# Minibinder variants against a DUF4186 domain-containing protein

The target is a bacterial DUF4186 domain-containing protein.

Target sequence: MSDSLDQRLAAIARHPFRAKFHLRGRDLATAELSGPSTMRWYAYDVIAKRLASAEPRKDGKQTPYRGHPVFVAQHATATCCRTCLERWHQIPKGRELTRAERTYVVDVICRWIEREVADGARSGP

Starting binder sequence: SARERRALRLARRWAPEVARELKAARAAKGLDFSTVPDEEGAELMRESVEKVAARHGVPPGPDFELLKQHLFVLVKRILEREAQ

Predicted structure:
């Protein structure tokens, strides 16, 4: 399961716009201090509020670029709007996200954050 | 910032109240707190935060969102410490 998810993340990161996003500064600190369970709580809240409905406001394109690790992850993983979910994750727009789809999107976001935190901890030669 | 400091102060004040709401909601559904949150657990957390915020007259908006971010962290820490 994690290998398949990691393969999906690697494929998305080949795109130059997606590859440029990293957790830095305050957002990295928030991810490290909050821990993985809190990241999952907030990710579910963000997806439910901003993306899950059949026609979210402005397709969900109001996702901030900074201010919380989940927002950065959404841009890095193409989970920032319904058009991106359709193009990059084969999740059709125009209908409400299913429970399985919401869980998948949260898994993608949280795995990306986990990897960024781990990369920050691996400072050295 | 002053906005972030105020949000943290309110979160510290209200986190115990949110934790109590969440514990009651989980008990009513027979849910185990110790596991990694699934969607149902996350929904109960969001609802508990919203209930407490409404009780104290905090409207939706940027201040509520900052408060919510801090509450998620502090409430989780309270519950983890109590489960030890």
């Amino acid at each position: 399961m994690s290998d398949s998810l990691d393969q999906r993340l690697a494929a998305i990161a080949r795109h130059p716009f997606r590859a440029k996003f990293h957790l830095r500064g305050r957002d990295l600190a928030t991810a490290e201090l909050s821990g993985p369970s809190t990241m999952r709580w907030y990710a579910y809240d963000v997806i439910a509020k901003r993306l899950a409905s059949a026609e979210p406001r402005k397709d969900g394109k109001q996702t901030p670029y900074r201010g919380h690790p989940v927002f950065v992850a959404q841009h890095a993983t193409a989970t920032c709007c319904r058009t991106c979910l359709e193009r990059w994750h084969q999740i059709p727009k125009g209908r409400e996200l299913t429970r399985a789809e919401r869980t998948y999107v949260v898994d993608v976001i949280c795995r990306w954050i986990e990897r960024e935190v781990a990369d920050g901890a691996r400072s050295g030669p | 910032s002053a906005r972030e400091r105020r949000a943290l102060r309110l979160a510290r004040r209200w986190a115990p109240e949110v934790a109590r709401e969440l514990k009651a909601a989980r008990a009513a559904k027979g849910l185990d707190f110790s596991t990694v949150p699934d969607e149902e657990g996350a929904e109960l957390m969001r609802e508990s935060v919203e209930k407490v915020a409404a009780r104290h007259g905090v409207p939706p908006g940027p201040d509520f969102e900052l408060l919510k971010q801090h509450l998620f962290v502090l409430v989780k820490r309270i519950l983890e410490r109590e489960a030890q």

Nothing here is measured experimentally: all structures and binding outcomes are computational predictions.

## Around target W41 and R99

The first variant is L22W+M45F. Binder M45, in helix 2, rests on target W41, while L22, in helix 1, only grazes it. With these replacements, the modelled complex seems more loosely bound, and the starting design remains the current lead. W22 reaches target W41, but F45 has no stable contact and binder K68 stops packing against target D45. Flexible methionine may fit the indole ring better than phenylalanine does, though the two replacements are not separated.

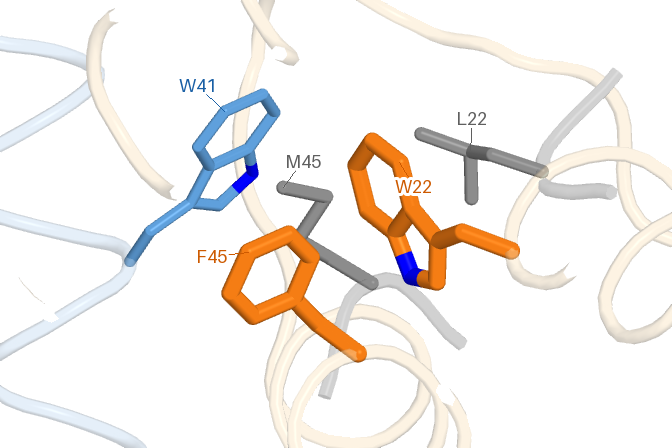
L22W+M45F beside target W41, with old side chains in gray, new ones in orange and target residues in blue. Dashes in these pictures mark polar contacts in a single prediction; the text goes by what most predictions agree on, which may be fewer bonds.

E39V replaces a helix 2 glutamate that lies against target Y44 and forms salt bridges with target R99 and R102. This variant is predicted to bind more tightly and becomes the current lead. V39 packs against target Y44 and R99, while binder D38 gains a salt bridge to target R40 and a hydrogen bond to target Y44. These gains plausibly outweigh the lost bridges and the withdrawal of binder F33 and P37 from target W41.

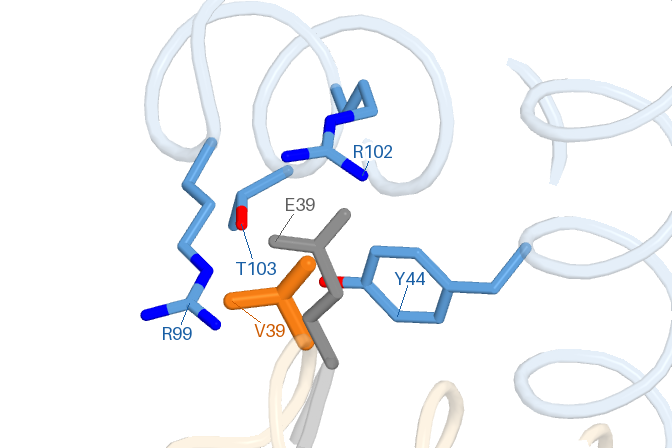
E39V among target Y44, R99, R102 and T103.

V39E+L79F changes the valine on target Y44 and R99, and a helix 3 leucine on target W41. Predicted association is disfavored relative to the current lead. E39 recovers its bridges to target R99 and R102, but binder E43 loses its own, and F79 makes no lasting contact. The glutamates may simply trade partners, leaving nothing to offset the lost leucine packing.

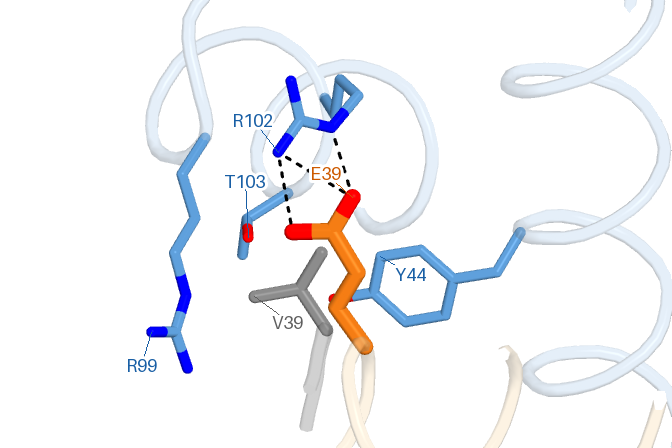
V39E with target Y44, R99 and R102.

In L22K+E40G, binder L22 starts out against target W41, and E40 just brushes target R99. The modelled complex seems far more loosely bound. No reliable binding arrangement emerges, so any explanation is tentative: lysine brings charge to a hydrophobic contact, and glycine may destabilize helix 2.

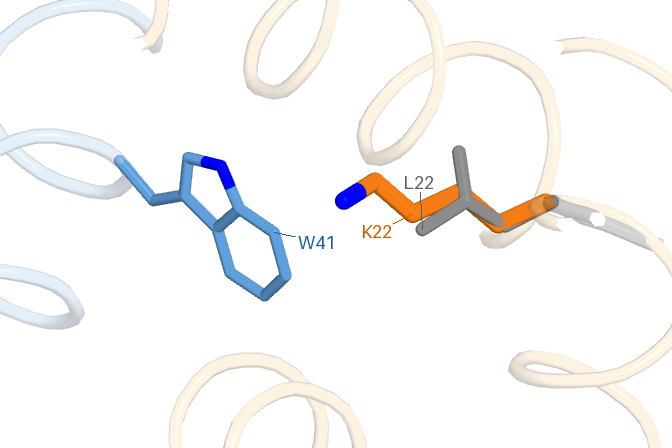
L22K near target W41, with the variant superimposed on the current lead's pose.

E40F+V75L+R77N alters binder V75, which sits on target W41, along with E40 and R77, which skim target R99 and L33 respectively. The variant is predicted to bind much less tightly than the current lead. Its placement on the target is uncertain, so contacts cannot show which replacement is responsible.

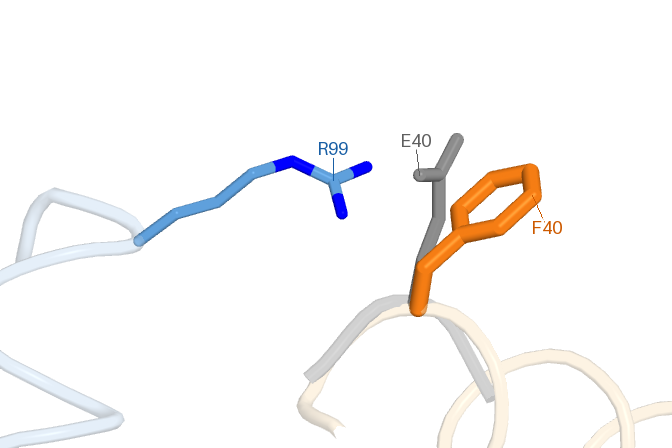
E40F beside target R99.

Next is V39H+E65K+E80T. Binder V39 touches target Y44 and R99, E65 pairs with target K49 close to the like-charged target D45, and E80 hardly reaches target S37. Computed association is strongly disfavored, with no dependable pose. K65 might repel target K49, but its effect cannot be separated from the others.

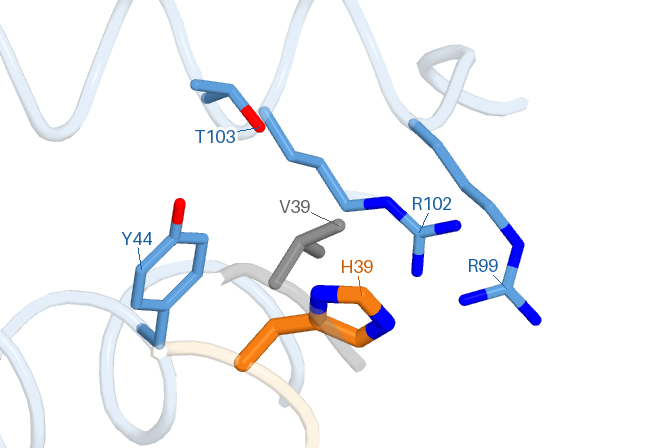
V39H among target Y44, R99 and R102.

## Target R26, Y44 and the S37 region

E4D+A42K shortens binder E4, which forms a salt bridge with target R26, and lengthens binder A42, which sits against target Y44. With this pair, the complex is expected to be far more loosely bound. The binder finds no well-defined position, perhaps because a long, charged lysine cannot fit where alanine does.

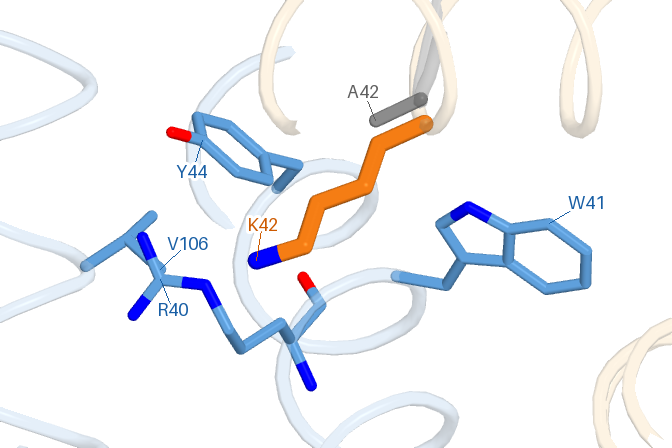
A42K near target R40, W41, Y44 and V106, with the variant overlaid on the current lead's pose.

E4D+K76W again shortens the partner of target R26, and also replaces binder K76, which lies along target S37 and W41. The variant is predicted to bind more tightly, and both replacements join V39 in the current lead. D4 loses the salt bridge, while W76 keeps the lysine's partners. Binder D38 releases target R40 and Y44, but the preceding loop gains contacts, including a backbone hydrogen bond from T35 to target S37. The broad indole may improve packing here.

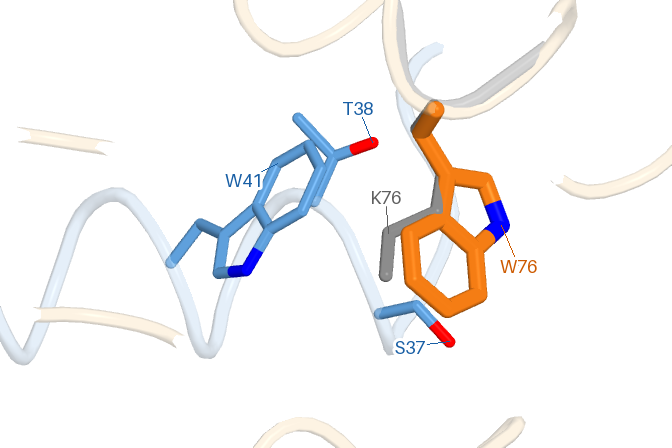
K76W against target S37, T38 and W41.

W76K reverses only the tryptophan on target S37 and W41, keeping D4. Predicted association is disfavored relative to the current lead. Lysine touches the same residues, but binder T35 loses its hydrogen bond and P37 leaves target R40. This isolates a benefit of W76 in this background, possibly through support of the loop.

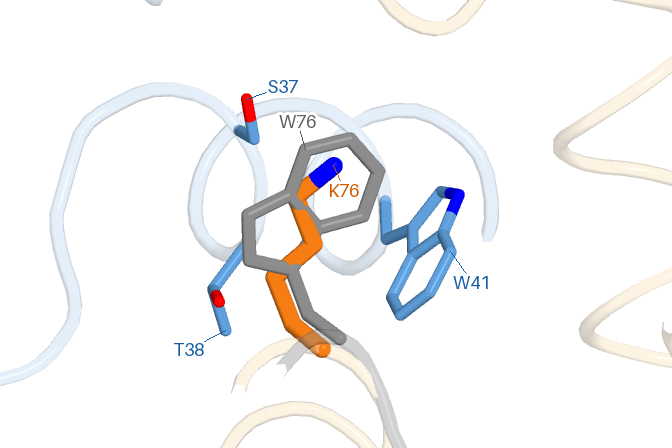
W76K against target S37, T38 and W41.

## Target Y42 and the binder loop

Q69E replaces a helix 3 glutamine that both packs against target Y42 and hydrogen-bonds to it. The modelled complex seems about as tightly bound, and the current lead keeps Q69. E69 retains the packing without the hydrogen bond, suggesting that this bond contributes little.

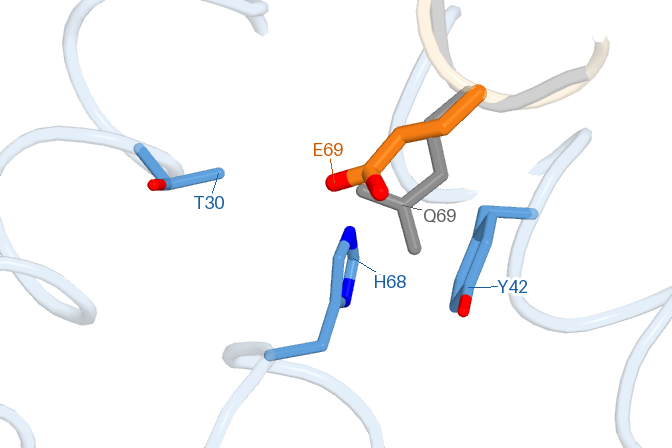
Q69E with target T30, Y42 and H68.

P37Y+V39Y changes the binder's loop proline, which contacts target S37, R40 and W41, and the valine on target Y44 and R99. The variant is predicted to bind far less tightly. Y39 adds a hydrogen bond to target R102, but Y37 loses target W41 and the backbone hydrogen bond to target R40. Binder T35 and V36 also lose contacts, so the two bulky rings may unseat the loop.

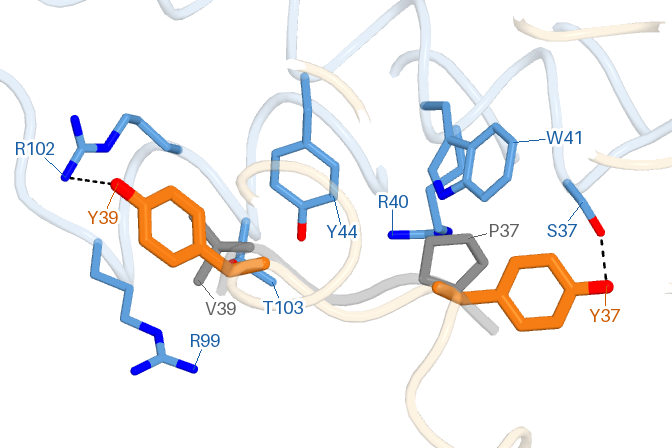
P37Y+V39Y with target S37, R40, W41, Y44, R99 and R102.

## The end of binder helix 3 and the acids of helix 2

E80Q neutralizes a binder glutamate with no consistent target partner. Computed association is disfavored relative to the current lead. Q80 has no partner either, yet binder L22 and V75 leave target W41 as A42 meets it, and the T35 hydrogen bond disappears. Local contacts do not explain this apparently indirect effect.

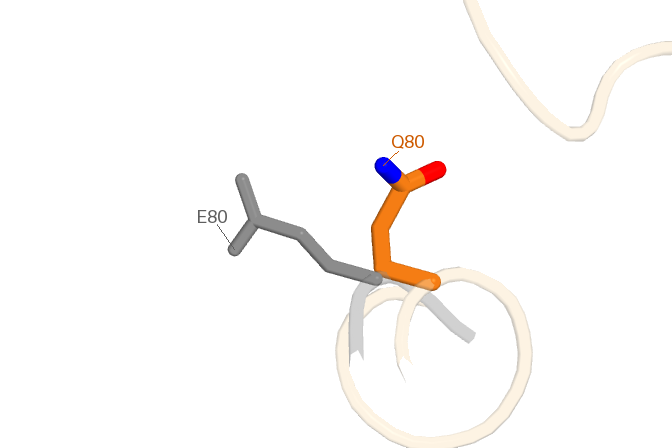
E80Q, with no target residue near enough to draw.

E43D+L79D puts aspartate in place of binder E43, which bridges to target R99 and R102, and L79, which rests on target W41. The predicted complex seems much more loosely bound. Neither aspartate holds a contact, and binder L22 and V75 also lose target W41. D43 may be too short to reach the arginines, while D79 probably disrupts a hydrophobic cluster.

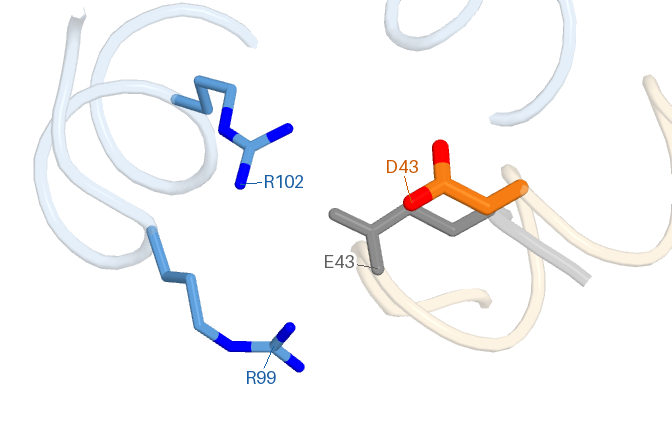
E43D near target R99 and R102.

E40D shortens a binder glutamate that only grazes target R99. The variant is predicted to bind about as tightly as the current lead and is not retained. D40 forms a salt bridge with target R99, while binder E43 loses both of its bridges. The exchange appears to cancel out.

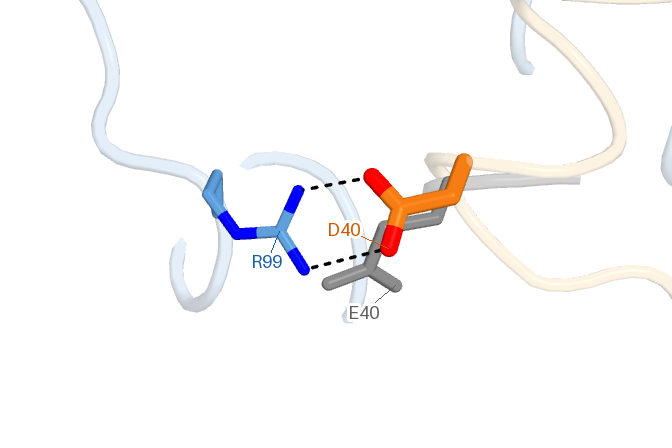
E40D beside target R99.

L79Y changes only the binder leucine lying against target W41. Predicted association is strongly disfavored. Y79 makes no persistent contact, binder V75 comes off target W41, and binder E43 loses its bridge to target R99. Phenylalanine, aspartate and tyrosine all lose the contact at this position, which suggests that leucine's shape matters along with its hydrophobicity.

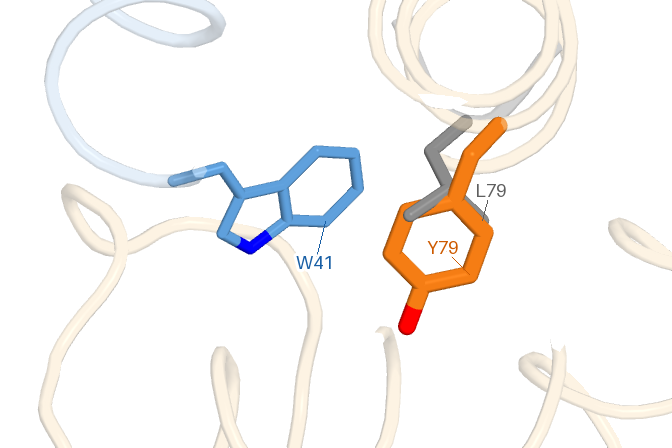
L79Y beside target W41.

## Across the target surface from S34 to K49

In G41V+R46I+V73Q, binder G41 initially skims target W41, R46 lightly touches target D45 and A48, and V73 rests on target S34. The modelled complex seems about as tightly bound, so the current lead stands. Binder V41 now packs against target W41, I46 meets target Y44 and D45, and Q73 hydrogen-bonds to the backbone of target S34. Contacts lost by binder L22, T35 and V36 may offset these gains.

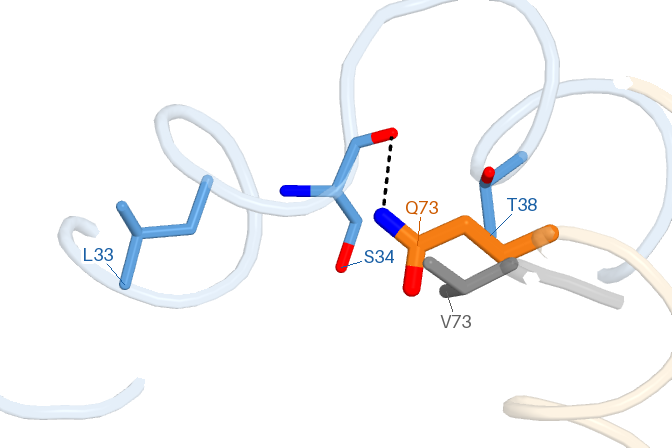
V73Q with target L33, S34 and T38.

E43F+V73A replaces the binder glutamate paired with target R99 and R102, and the valine on target S34. The variant is predicted to bind much less tightly. F43 has no stable partner, A73 scarcely reaches target T38, and the binder loop loses contacts with target R40. The missing charge and reduced packing could both contribute.

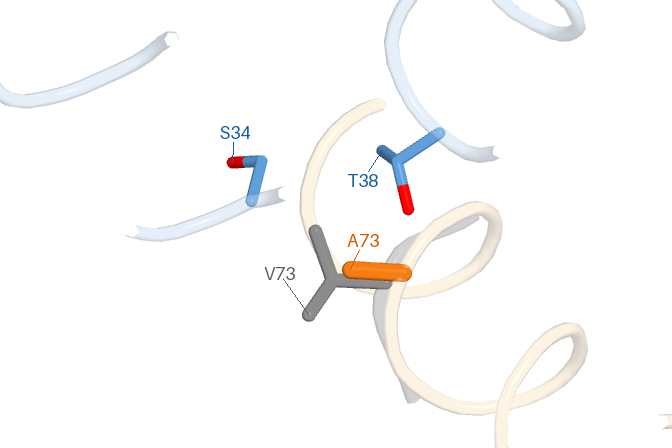
V73A near target S34 and T38.

E65F+F72Y+V75L runs along binder helix 3, where E65 pairs with target K49, F72 spans target W41, Y42 and D45, and V75 touches target W41. The computed complex seems far more loosely bound. F65 trades the salt bridge for packing against target Y42, Y72 loses target D45, and L75 loses target W41. Three larger side chains may crowd this face, though none is tested alone.

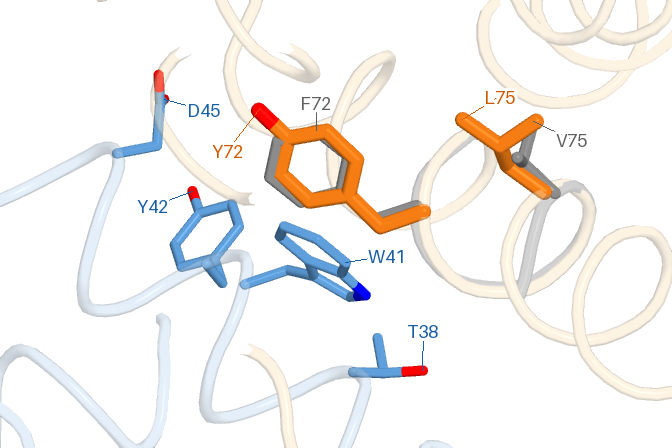
F72Y+V75L with target T38, W41, Y42 and D45.

R26M+V39E+W76K changes binder R26, a helix 1 residue without a regular target contact, together with V39 on target Y44 and R99, and W76 on target S37 and W41. Predicted association is favored, and this variant becomes the current lead. E39 bridges to target R99 and R102, K76 hydrogen-bonds to target S37, and binder F33 and V36 settle onto target W41. M26 itself stays without a partner. Since earlier variants restoring E39 or K76 fare worse, M26 may help indirectly by repositioning the loop, but no variant isolates it.

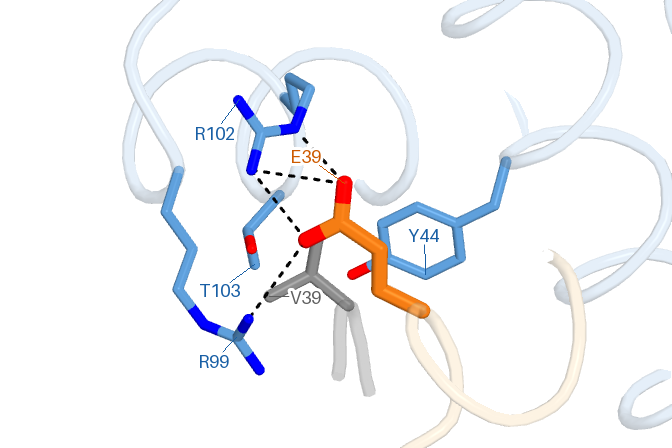
V39E among target Y44, R99, R102 and T103.

## What the target wants from a binder

The best design overall is this last lead: SARDRRALRLARRWAPEVARELKAAMAAKGLDFSTVPDEEGAELMRESVEKVAARHGVPPGPDFELLKQHLFVLVKRILEREAQ

It has a confidently modelled interface and is predicted to bind far better than the start. Because positions 39 and 76 have reverted, it differs only by E4D+R26M. Neither new side chain steadily touches the target, so their direct contacts do not explain the gain.

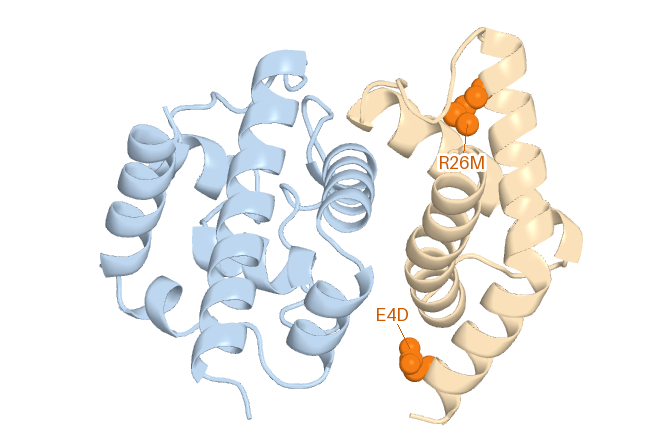
The final complex, with the target in pale blue, the binder in pale orange and side chains that differ from the start as orange spheres.

The predictions favor a close-fitting, largely hydrophobic surround for target W41, supplied in the best design by binder F33, V36, A42, M45 and F72. Position 76 suits a long or broad side chain across target S37 and W41: tryptophan is favored in one background, while lysine serves in the best design.

Around this center, they favor complementary charges. Binder D38 meets target R40, E39 and E40 engage the target's R99/R102 patch, R46 and K68 pair with target D45, and E50 pairs with target K49. Neighboring acids appear to compete for the arginines, so a new salt bridge need not be a gain, and position 39 can also take valine. Binder Q69 and V73 add packing against target Y42 and S34 respectively.

The clearest replacement to avoid is L79Y, and E80Q is also disfavored on its own. Less certainly, because they occur in combinations, the predictions argue against charge at binder positions 22, 42 and 79, aromatic rings at 37, 39 and 45, larger residues at 72 and 75, and replacing E43.